# Tuning a minibinder against peptide deformylase

The surface this binder covers on bacterial peptide deformylase is a patchwork of helices, strands and loops, where oily side chains lie among charged ones and stretches of exposed backbone. The binder has 70 residues, arranged as three helices and a short tail.

Target sequence: MAIREIIKYGHPVLRMKAKPVEKIDDTINILVEDMIDTMIAAEGIGLAATQVAELVSVCIVNMGLIKEGTPPKAFINPEILKAEGSCVMEEGCLSIPDIREKVTRPEKIRVKYLDLGGVAHEEDCDGMLARVLQHEIDHLNGVLFIDRISPMKRKLLSKKLKKIAEESKIQVATTSAGGL

Starting binder: MPRRRATPEEKREFLRKAEEAYEGMLRFARKYGLDEEKLFRKFIEVIKRFIEYPDPDSPEDIVLMYFFPF

Co-folded model of the target and the binder:
Amino acid sequence: MAIREIIKYGHPVLRMKAKPVEKIDDTINILVEDMIDTMIAAEGIGLAATQVAELVSVCIVNMGLIKEGTPPKAFINPEILKAEGSCVMEEGCLSIPDIREKVTRPEKIRVKYLDLGGVAHEEDCDGMLARVLQHEIDHLNGVLFIDRISPMKRKLLSKKLKKIAEESKIQVATTSAGGL
Amino acid sequence: MPRRRATPEEKREFLRKAEEAYEGMLRFARKYGLDEEKLFRKFIEVIKRFIEYPDPDSPEDIVLMYFFPF
């Protein structure tokens, strides 16, 4: 059980596509436990493995913030099969601190995924869960929420994003030196 | 066009939903030992920022998302 470093905008891993999980083994179980602890300590509602520099198709959602009493949930190899409707919600991201913007996304999705037991699920989702899953699945495809806002709004954020990216250069150097 | 200022009724509805979301976040923070005072300060920041011009579609979602980024 460990807190992992959340990598920030500008780190190249955030733009990489996660690889599918082929076997749910002890490595995946430990990663999910660490991601849950990391997400809770960072006060997030979701986290994708690429945000902790792991290129595996795993994300988690803090379900207890959506439905009280529900434990955090892991989604392995999640895939959106259908999307319908449209709604606007303000989004923020643990990897892009101090930036929040309104993002238009489908209102409802049908998602398939494996749970930690390796059981396949296919579910219709709406509301906050659908929104969080779309955000996290984007991460697994190297997509950030700032990619889904208007070019004008993105331009207005350029200075803030450049500052985060400069600070992230330190994180890239220390992550490469320290971990592997 | 700039968003219009909230009516007193819209302010009351925003506050009701925001307080409900905040109470849920307090229960979460107590369960996981998170900093309750920091959470309260963030709640106040959200109220100050959005009370005059709330988002009528998802005021409780705004409060939740502002505290707990994706």

All structures and binding effects here are computed, and only experiments could confirm them. Each design modifies the current lead, which at first is the starting binder.

## 1. K38L/F67Q

Binder Lys38, in helix 2, forms a salt bridge with target Glu43, which Phe67 in binder helix 3 only grazes. Is K38L/F67Q a good or bad idea?

Prediction: A bad idea; binding drops. The binder cannot be placed reliably, so its new contacts are unknown. Losing the charge pair may contribute.

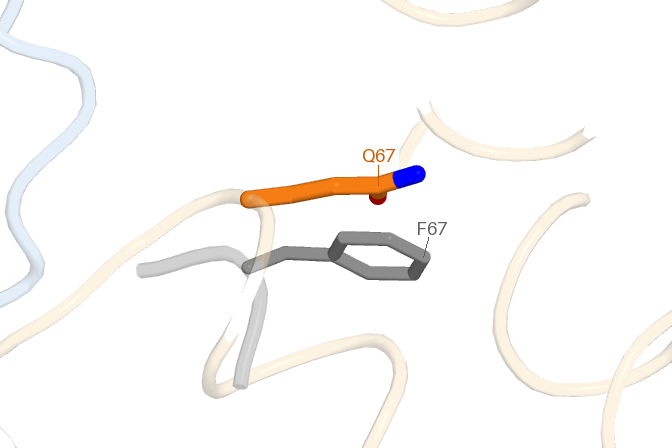
F67Q, with no target residue near enough to draw; close-ups show old side chains in gray, new ones in orange and target residues in blue. Dashes in these pictures mark polar contacts in a single prediction; the text follows the consensus of the predictions, so the two can differ.

## 2. E60R/F67A

In binder helix 3, Glu60 has no lasting partner and Phe67 brushes target Glu43. What is the consequence of E60R/F67A?

Prediction: Greatly enhanced binding, making this the current lead. Arg60 hydrogen-bonds to the backbone of target Leu65 and Ile66, while Ala67 stays marginal. Binder Tyr66 also gains a hydrogen bond to target Glu90. Arginine can donate hydrogen bonds to backbone carbonyls where glutamate cannot, a plausible benefit, though the two changes are not tested separately.

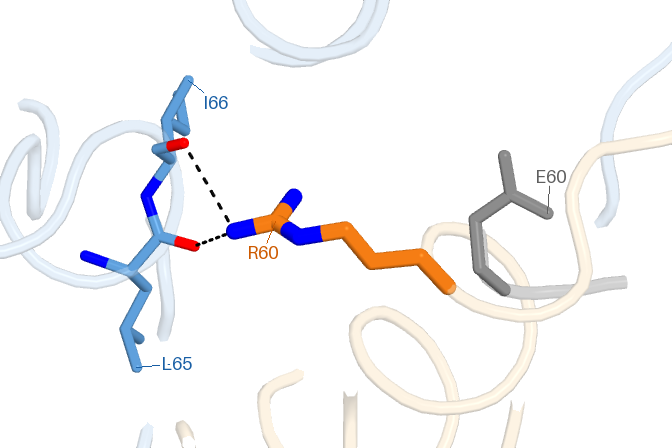
E60R beside target Leu65 and Ile66.

## 3. F28A/M65I

Binder Phe28, in helix 1, rests against target Asn62 and Leu65. Met65, in binder helix 3, meets target Glu90, Glu91 and Arg100. Is F28A/M65I favorable?

Prediction: No, strongly unfavorable. Ala28 hardly reaches target Leu65, and Ile65 now touches target Met89, Glu90 and Met128. Removing the ring probably sacrifices useful packing, and branched isoleucine may fit less well than flexible methionine.

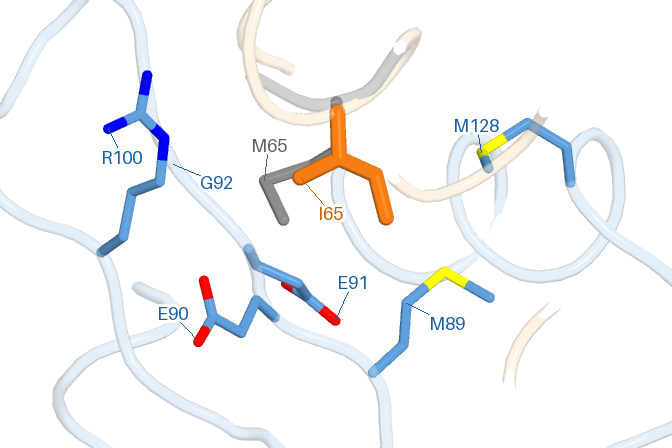
M65I among target Met89, Glu90, Glu91, Arg100 and Met128.

## 4. R60W/Y66Q

Binder Arg60 bonds to the backbone of target Leu65 and Ile66. Further along helix 3, Tyr66 hydrogen-bonds to target Glu90 and leans on Arg100. What does R60W/Y66Q do to binding?

Prediction: It impairs binding severely. No dependable complex emerges. Tryptophan probably cannot reproduce arginine's hydrogen bonds, and glutamine lacks tyrosine's reach and flat face.

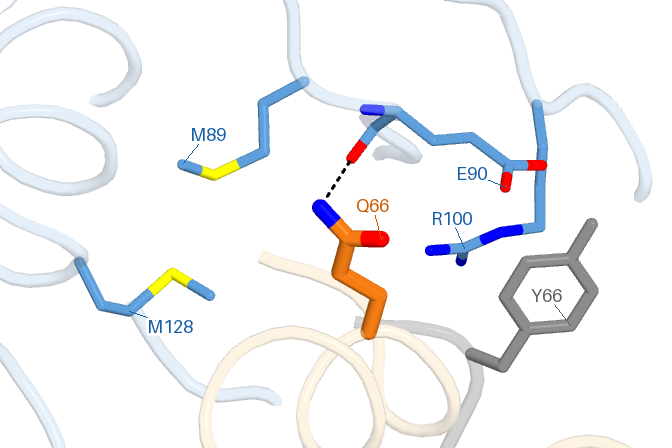
Y66Q near target Glu90 and Arg100.

## 5. M65Q/F70H

Binder Met65 touches target Glu90, Glu91 and Arg100. The binder's last residue, Phe70, sits among target Ile45, Glu91, Met128, Arg131, Val132 and His135, with a backbone hydrogen bond to Gly92. Does M65Q/F70H impair binding or help it?

Prediction: Binding is impaired. Gln65 contacts target Met89 and Met128 and makes a backbone hydrogen bond with Arg100. His70 adds a backbone bond to target Leu94 but leaves Glu91 and Met128. Burying two more polar side chains may cost more than these bonds repay.

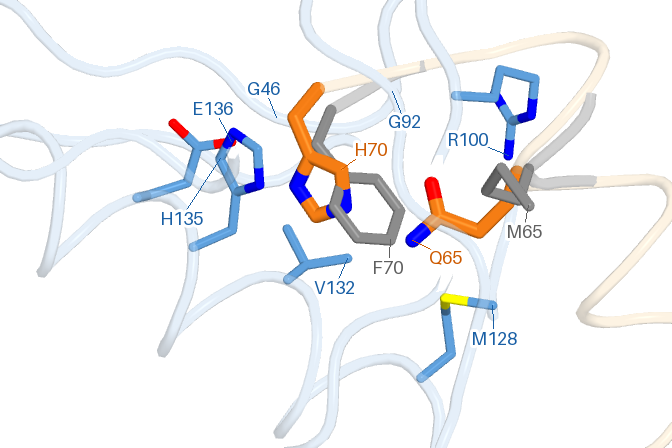
F70H and M65Q with target Gly92, Arg100, Met128 and His135.

## 6. K38L/F70Y

Binder Lys38 pairs with target Glu43, and binder Phe70 occupies the pocket by target Val132 and His135. Does K38L/F70Y weaken or strengthen the association?

Prediction: It weakens it sharply. The binder's position becomes uncertain. Both designs containing K38L fare worse, consistent with a useful salt bridge, although tyrosine's hydroxyl could also crowd the pocket.

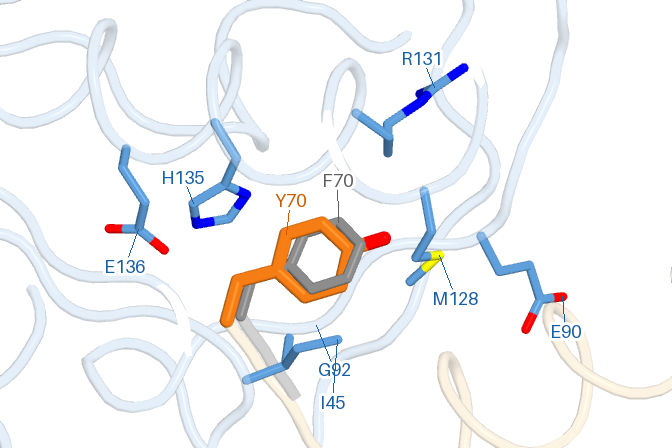
F70Y among target Ile45, Met128, Arg131 and His135.

## 7. A67V/F68P

Binder Ala67 skims target Glu43, while Phe68, in the binder's tail, lies across target Glu43, Gly44 and Leu65. Is A67V/F68P a good or bad idea?

Prediction: A bad idea; binding falls steeply. There is no trustworthy arrangement to inspect, but proline removes the aromatic surface and restricts the backbone, which could misdirect the tail.

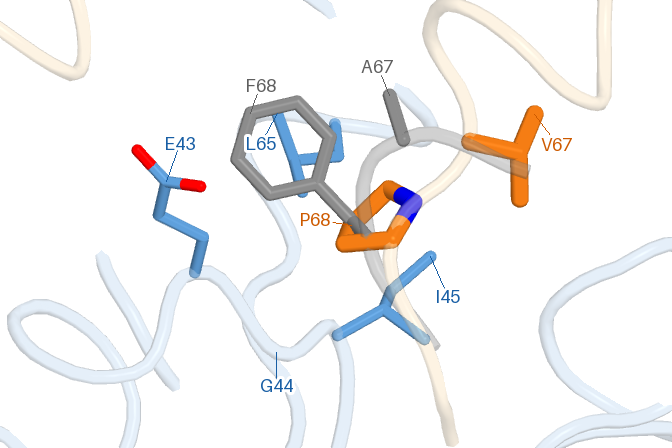
F68P and A67V beside target Glu43, Gly44, Ile45 and Leu65.

## 8. K38N/F68R

Binder Lys38 and Phe68 both touch target Glu43, and the ring also covers target Gly44 and Leu65. What is the consequence of K38N/F68R?

Prediction: Much reduced binding. Arginine could in principle pair with target Glu43, but no convincing placement appears. The likely costs are a lost salt bridge and a charge placed against a partly oily patch.

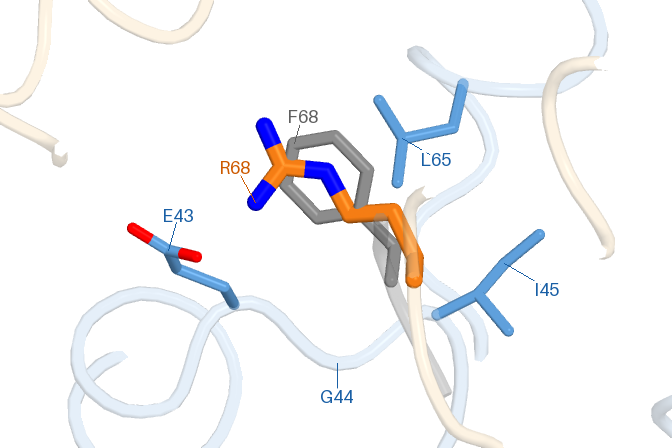
F68R facing target Glu43, Gly44, Ile45 and Leu65.

## 9. L34R/D61N

Binder Leu34, in the loop after helix 1, touches target Ile40. Asp61, in binder helix 3, meets target Met128. Is L34R/D61N favorable?

Prediction: No, highly unfavorable. Arg34 hydrogen-bonds to the backbone of target Ala41 and touches Glu43, while Asn61 stays on target Met128. Binder Lys38 loses its packing against target Glu43, and binder Met65 trades target Arg100 for Met89. Giving up the hydrophobic contact with Ile40 may matter, but the contacts do not clearly explain so large a drop.

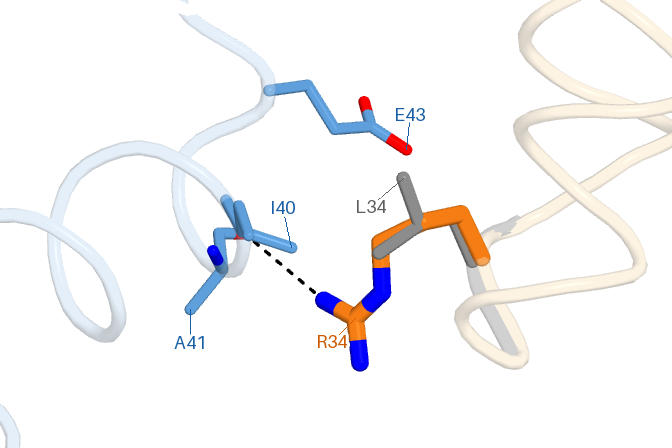
L34R near target Ile40, Ala41 and Glu43.

## 10. D57N/F70A

Binder Asp57, in the loop before helix 3, just reaches target Val88 and Met89. Binder Phe70 fills the pocket lined by target Ile45, Val132 and His135. What does D57N/F70A do to binding?

Prediction: It enhances binding, and this becomes the current lead. Asn57 hydrogen-bonds to the backbone of target Val88 and settles against Met89. Ala70 gives up most of the pocket but keeps target His135 and the backbone bond to Gly92. Elsewhere, binder Asp55 loses its salt bridge with target Lys102, while binder Phe28 gains target Ile40.

The amide's new bond may outweigh the losses, or a smaller final residue may seat more easily. Either way, the ring appears dispensable here.

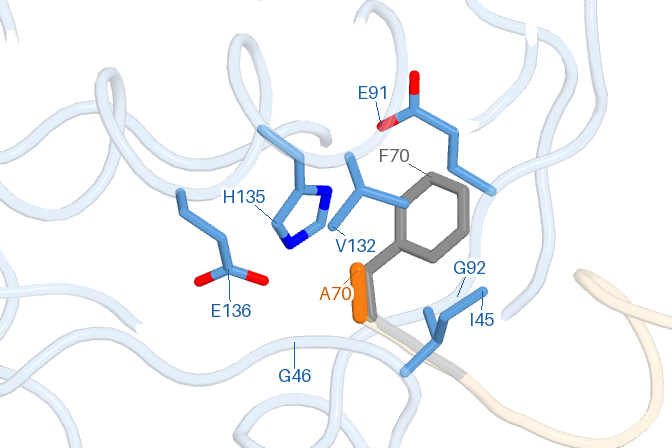
F70A with target Ile45, Gly92, Val132 and His135.

## 11. A67E/F68I

Binder Ala67 lies at the edge of target Glu43, and binder Phe68 covers target Glu43, Gly44, Ile45 and Leu65. Does A67E/F68I impair binding or help it?

Prediction: Binding is badly impaired. The model settles on no reliable complex. Glu67 may repel target Glu43, and isoleucine, though hydrophobic, lacks the ring's broad face.

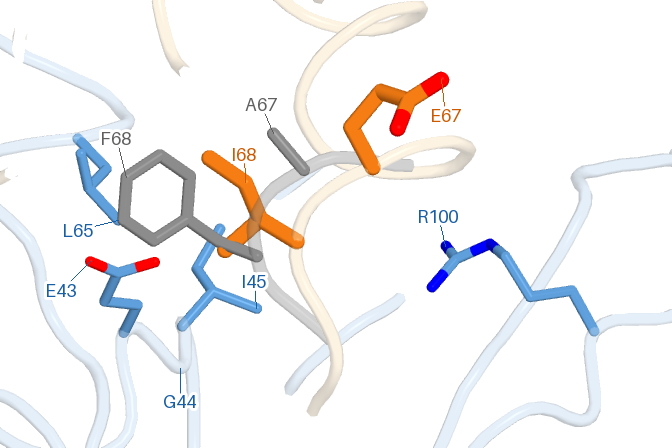
F68I and A67E near target Glu43, Ile45, Leu65 and Arg100.

## 12. F68T/A70Y

Binder Phe68 spans target Glu43 through Ile45 plus Leu65, while binder Ala70 meets target Gly92 and His135. Does F68T/A70Y weaken or strengthen the association?

Prediction: It weakens it greatly. Thr68 retains only target Ile45 and Leu65. Tyr70 refills the pocket and adds a backbone bond to target Leu94, yet binder Leu64, Tyr66 and Pro69 all lose contacts. Filling the pocket apparently cannot offset a looser fit along the preceding stretch, and might even contribute to it.

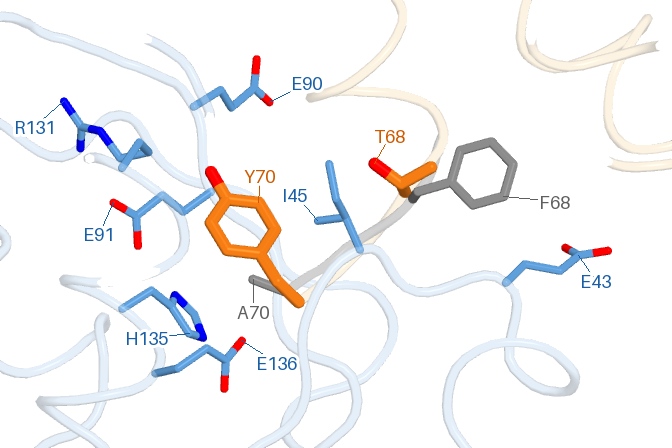
A70Y and F68T with target Glu43, Ile45, Arg131 and His135.

## 13. Y32W/N57W

Binder Tyr32, in helix 1, rests on target Ile40, and binder Asn57 engages target Val88 and Met89. Is Y32W/N57W a good or bad idea?

Prediction: A bad idea; binding drops. Trp32 still touches target Ile40. Trp57 keeps the bond to target Val88 and spreads over Cys87, Met89 and Gly127. These contacts do not explain the decline, though the bulky rings may be awkward to accommodate.

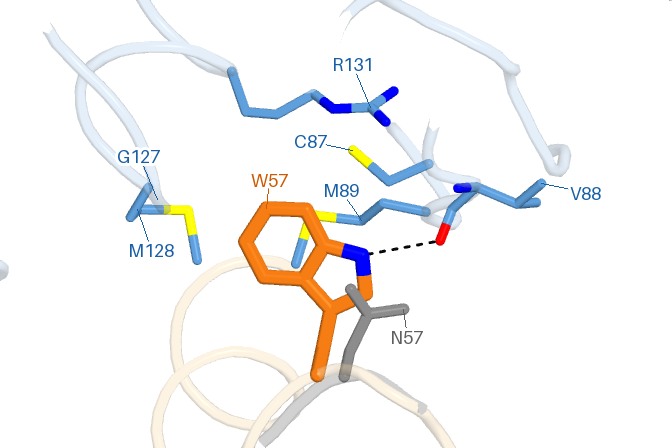
N57W against target Cys87, Val88, Met89 and Gly127.

## 14. F68I/P69Q

Binder Phe68 covers the target loop around Gly44. Its neighbor Pro69 makes a backbone hydrogen bond with target Ile45 and nestles against Gly92, Cys93 and Leu94. What is the consequence of F68I/P69Q?

Prediction: Drastically reduced binding. The bound geometry is unresolved. Proline probably holds the tail in a suitable shape, so this design may lose both rigidity and aromatic packing.

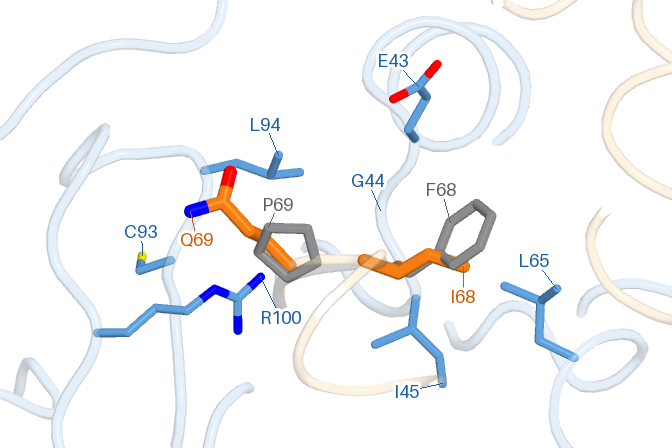
P69Q and F68I among target Gly44, Ile45, Cys93 and Leu94.

## 15. Y32F/Y66E

Binder Tyr32 touches target Ile40, while binder Tyr66 lies against target Arg100 and makes a backbone hydrogen bond with it. Is Y32F/Y66E favorable?

Prediction: No, very unfavorable. Phe32 preserves the Ile40 contact. Glu66 still touches target Arg100 but loses the hydrogen bond and sits near target Glu90. Repulsion between the two acids is a likely cause, although Y32F could contribute.

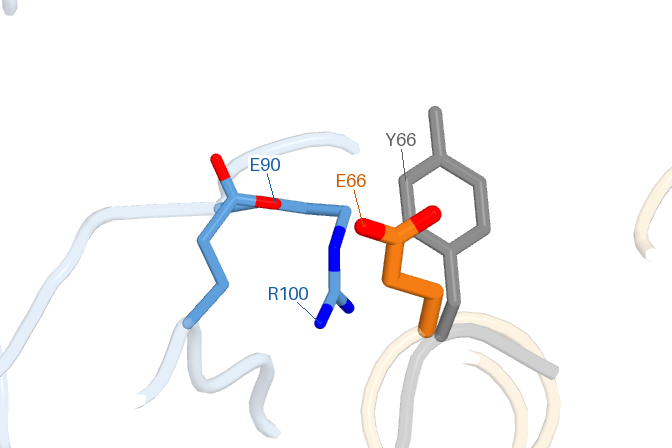
Y66E with target Glu90 and Arg100.

## 16. F28Q/R49H

Binder Phe28 contacts target Ile40, Asn62 and Leu65. Arg49, in binder helix 2, forms a salt bridge with target Glu90. What does F28Q/R49H do to binding?

Prediction: It impairs binding. Gln28 keeps target Leu65 and bonds to the backbone of Gly64. His49 hydrogen-bonds to target Glu90, which binder Phe50 now also presses against. These gains seem insufficient to replace aromatic packing and a charge pair.

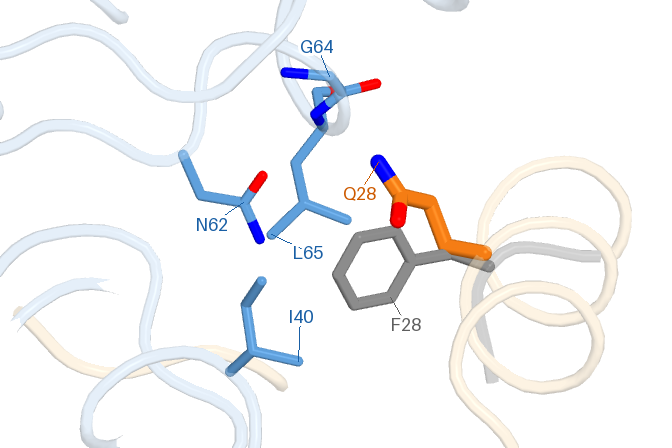
F28Q near target Ile40, Asn62, Gly64 and Leu65.

## 17. D61L/L64M

In binder helix 3, Asp61 touches target Met128, and Leu64 sits among target Ile45, Leu65, Ile66 and Met128. Does D61L/L64M impair binding or help it?

Prediction: Binding is impaired. Leu61 picks up target Met89 as binder Met65 loses it, and Met64 no longer reaches target Ile45 or Ile66. Leucine's branched shape may suit position 64 better.

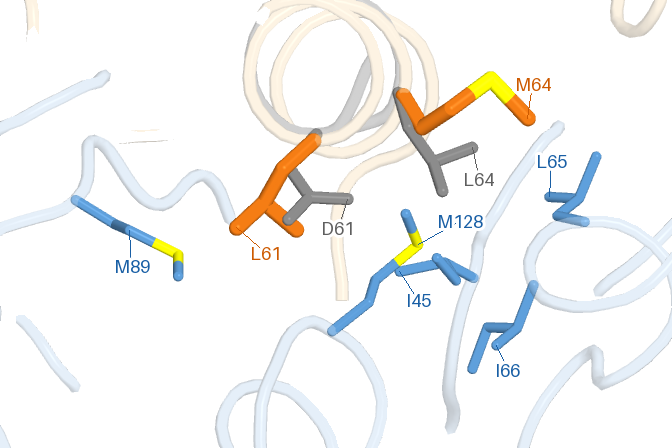
L64M and D61L with target Ile45, Leu65, Ile66, Met89 and Met128.

## 18. F50Y/A67L

Binder Phe50, in helix 2, makes only glancing contact with target Glu90, as binder Ala67 does with target Glu43. Does F50Y/A67L weaken or strengthen the association?

Prediction: It strengthens it, giving a new lead. Tyr50 hydrogen-bonds to target Glu90, and binder Arg49 adds packing against the same residue, while binder Met65 loses target Met89. Leu67 remains peripheral, so the added hydroxyl is the more obvious explanation, though neither change is isolated.

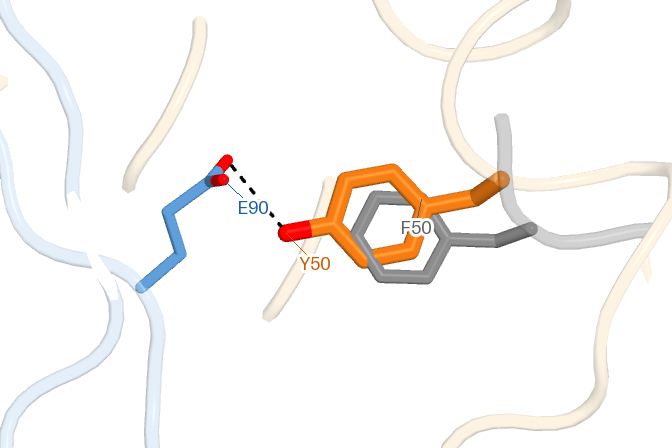
F50Y beside target Glu90.

## What this target wants from a binder

Design 18 is the best overall, with far better predicted binding than the start. Relative to that sequence, it carries F50Y/D57N/E60R/F67L/F70A.

Final binder: MPRRRATPEEKREFLRKAEEAYEGMLRFARKYGLDEEKLFRKFIEVIKRYIEYPDPNSPRDIVLMYLFPA

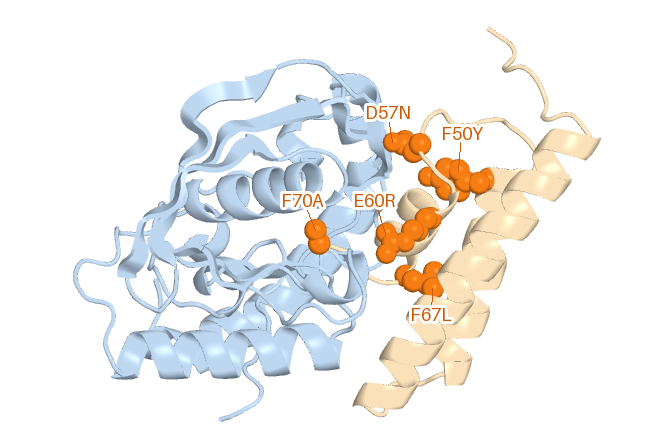
The final complex, with the target in pale blue, the binder in pale orange and side chains that differ from the start as orange spheres.

The predictions favor well-shaped hydrophobic contacts: binder Phe28, Leu64 and Phe68 over target Ile40, Ile45 and Leu65, with binder Met65 against target Met128. In the binder's tail, they favor proline at 69 and a small residue at 70, which make backbone hydrogen bonds with target Ile45 and Gly92.

Around this core, they favor hydrogen-bond donors. Binder Asn57 and Arg60 reach exposed target backbone, binder Arg49 and Tyr50 share target Glu90, and binder Lys38 pairs with target Glu43. Binder Tyr66 supplies a flat face for target Arg100, while binder position 67 accepts alanine or leucine.

The predictions argue most consistently against replacing binder Phe68, since every design that does so fares far worse. They also discourage acids at binder positions 66 and 67, near target glutamates, and added bulk merely to touch more surface. Because every change is tested with a partner, these preferences for single positions remain inferences.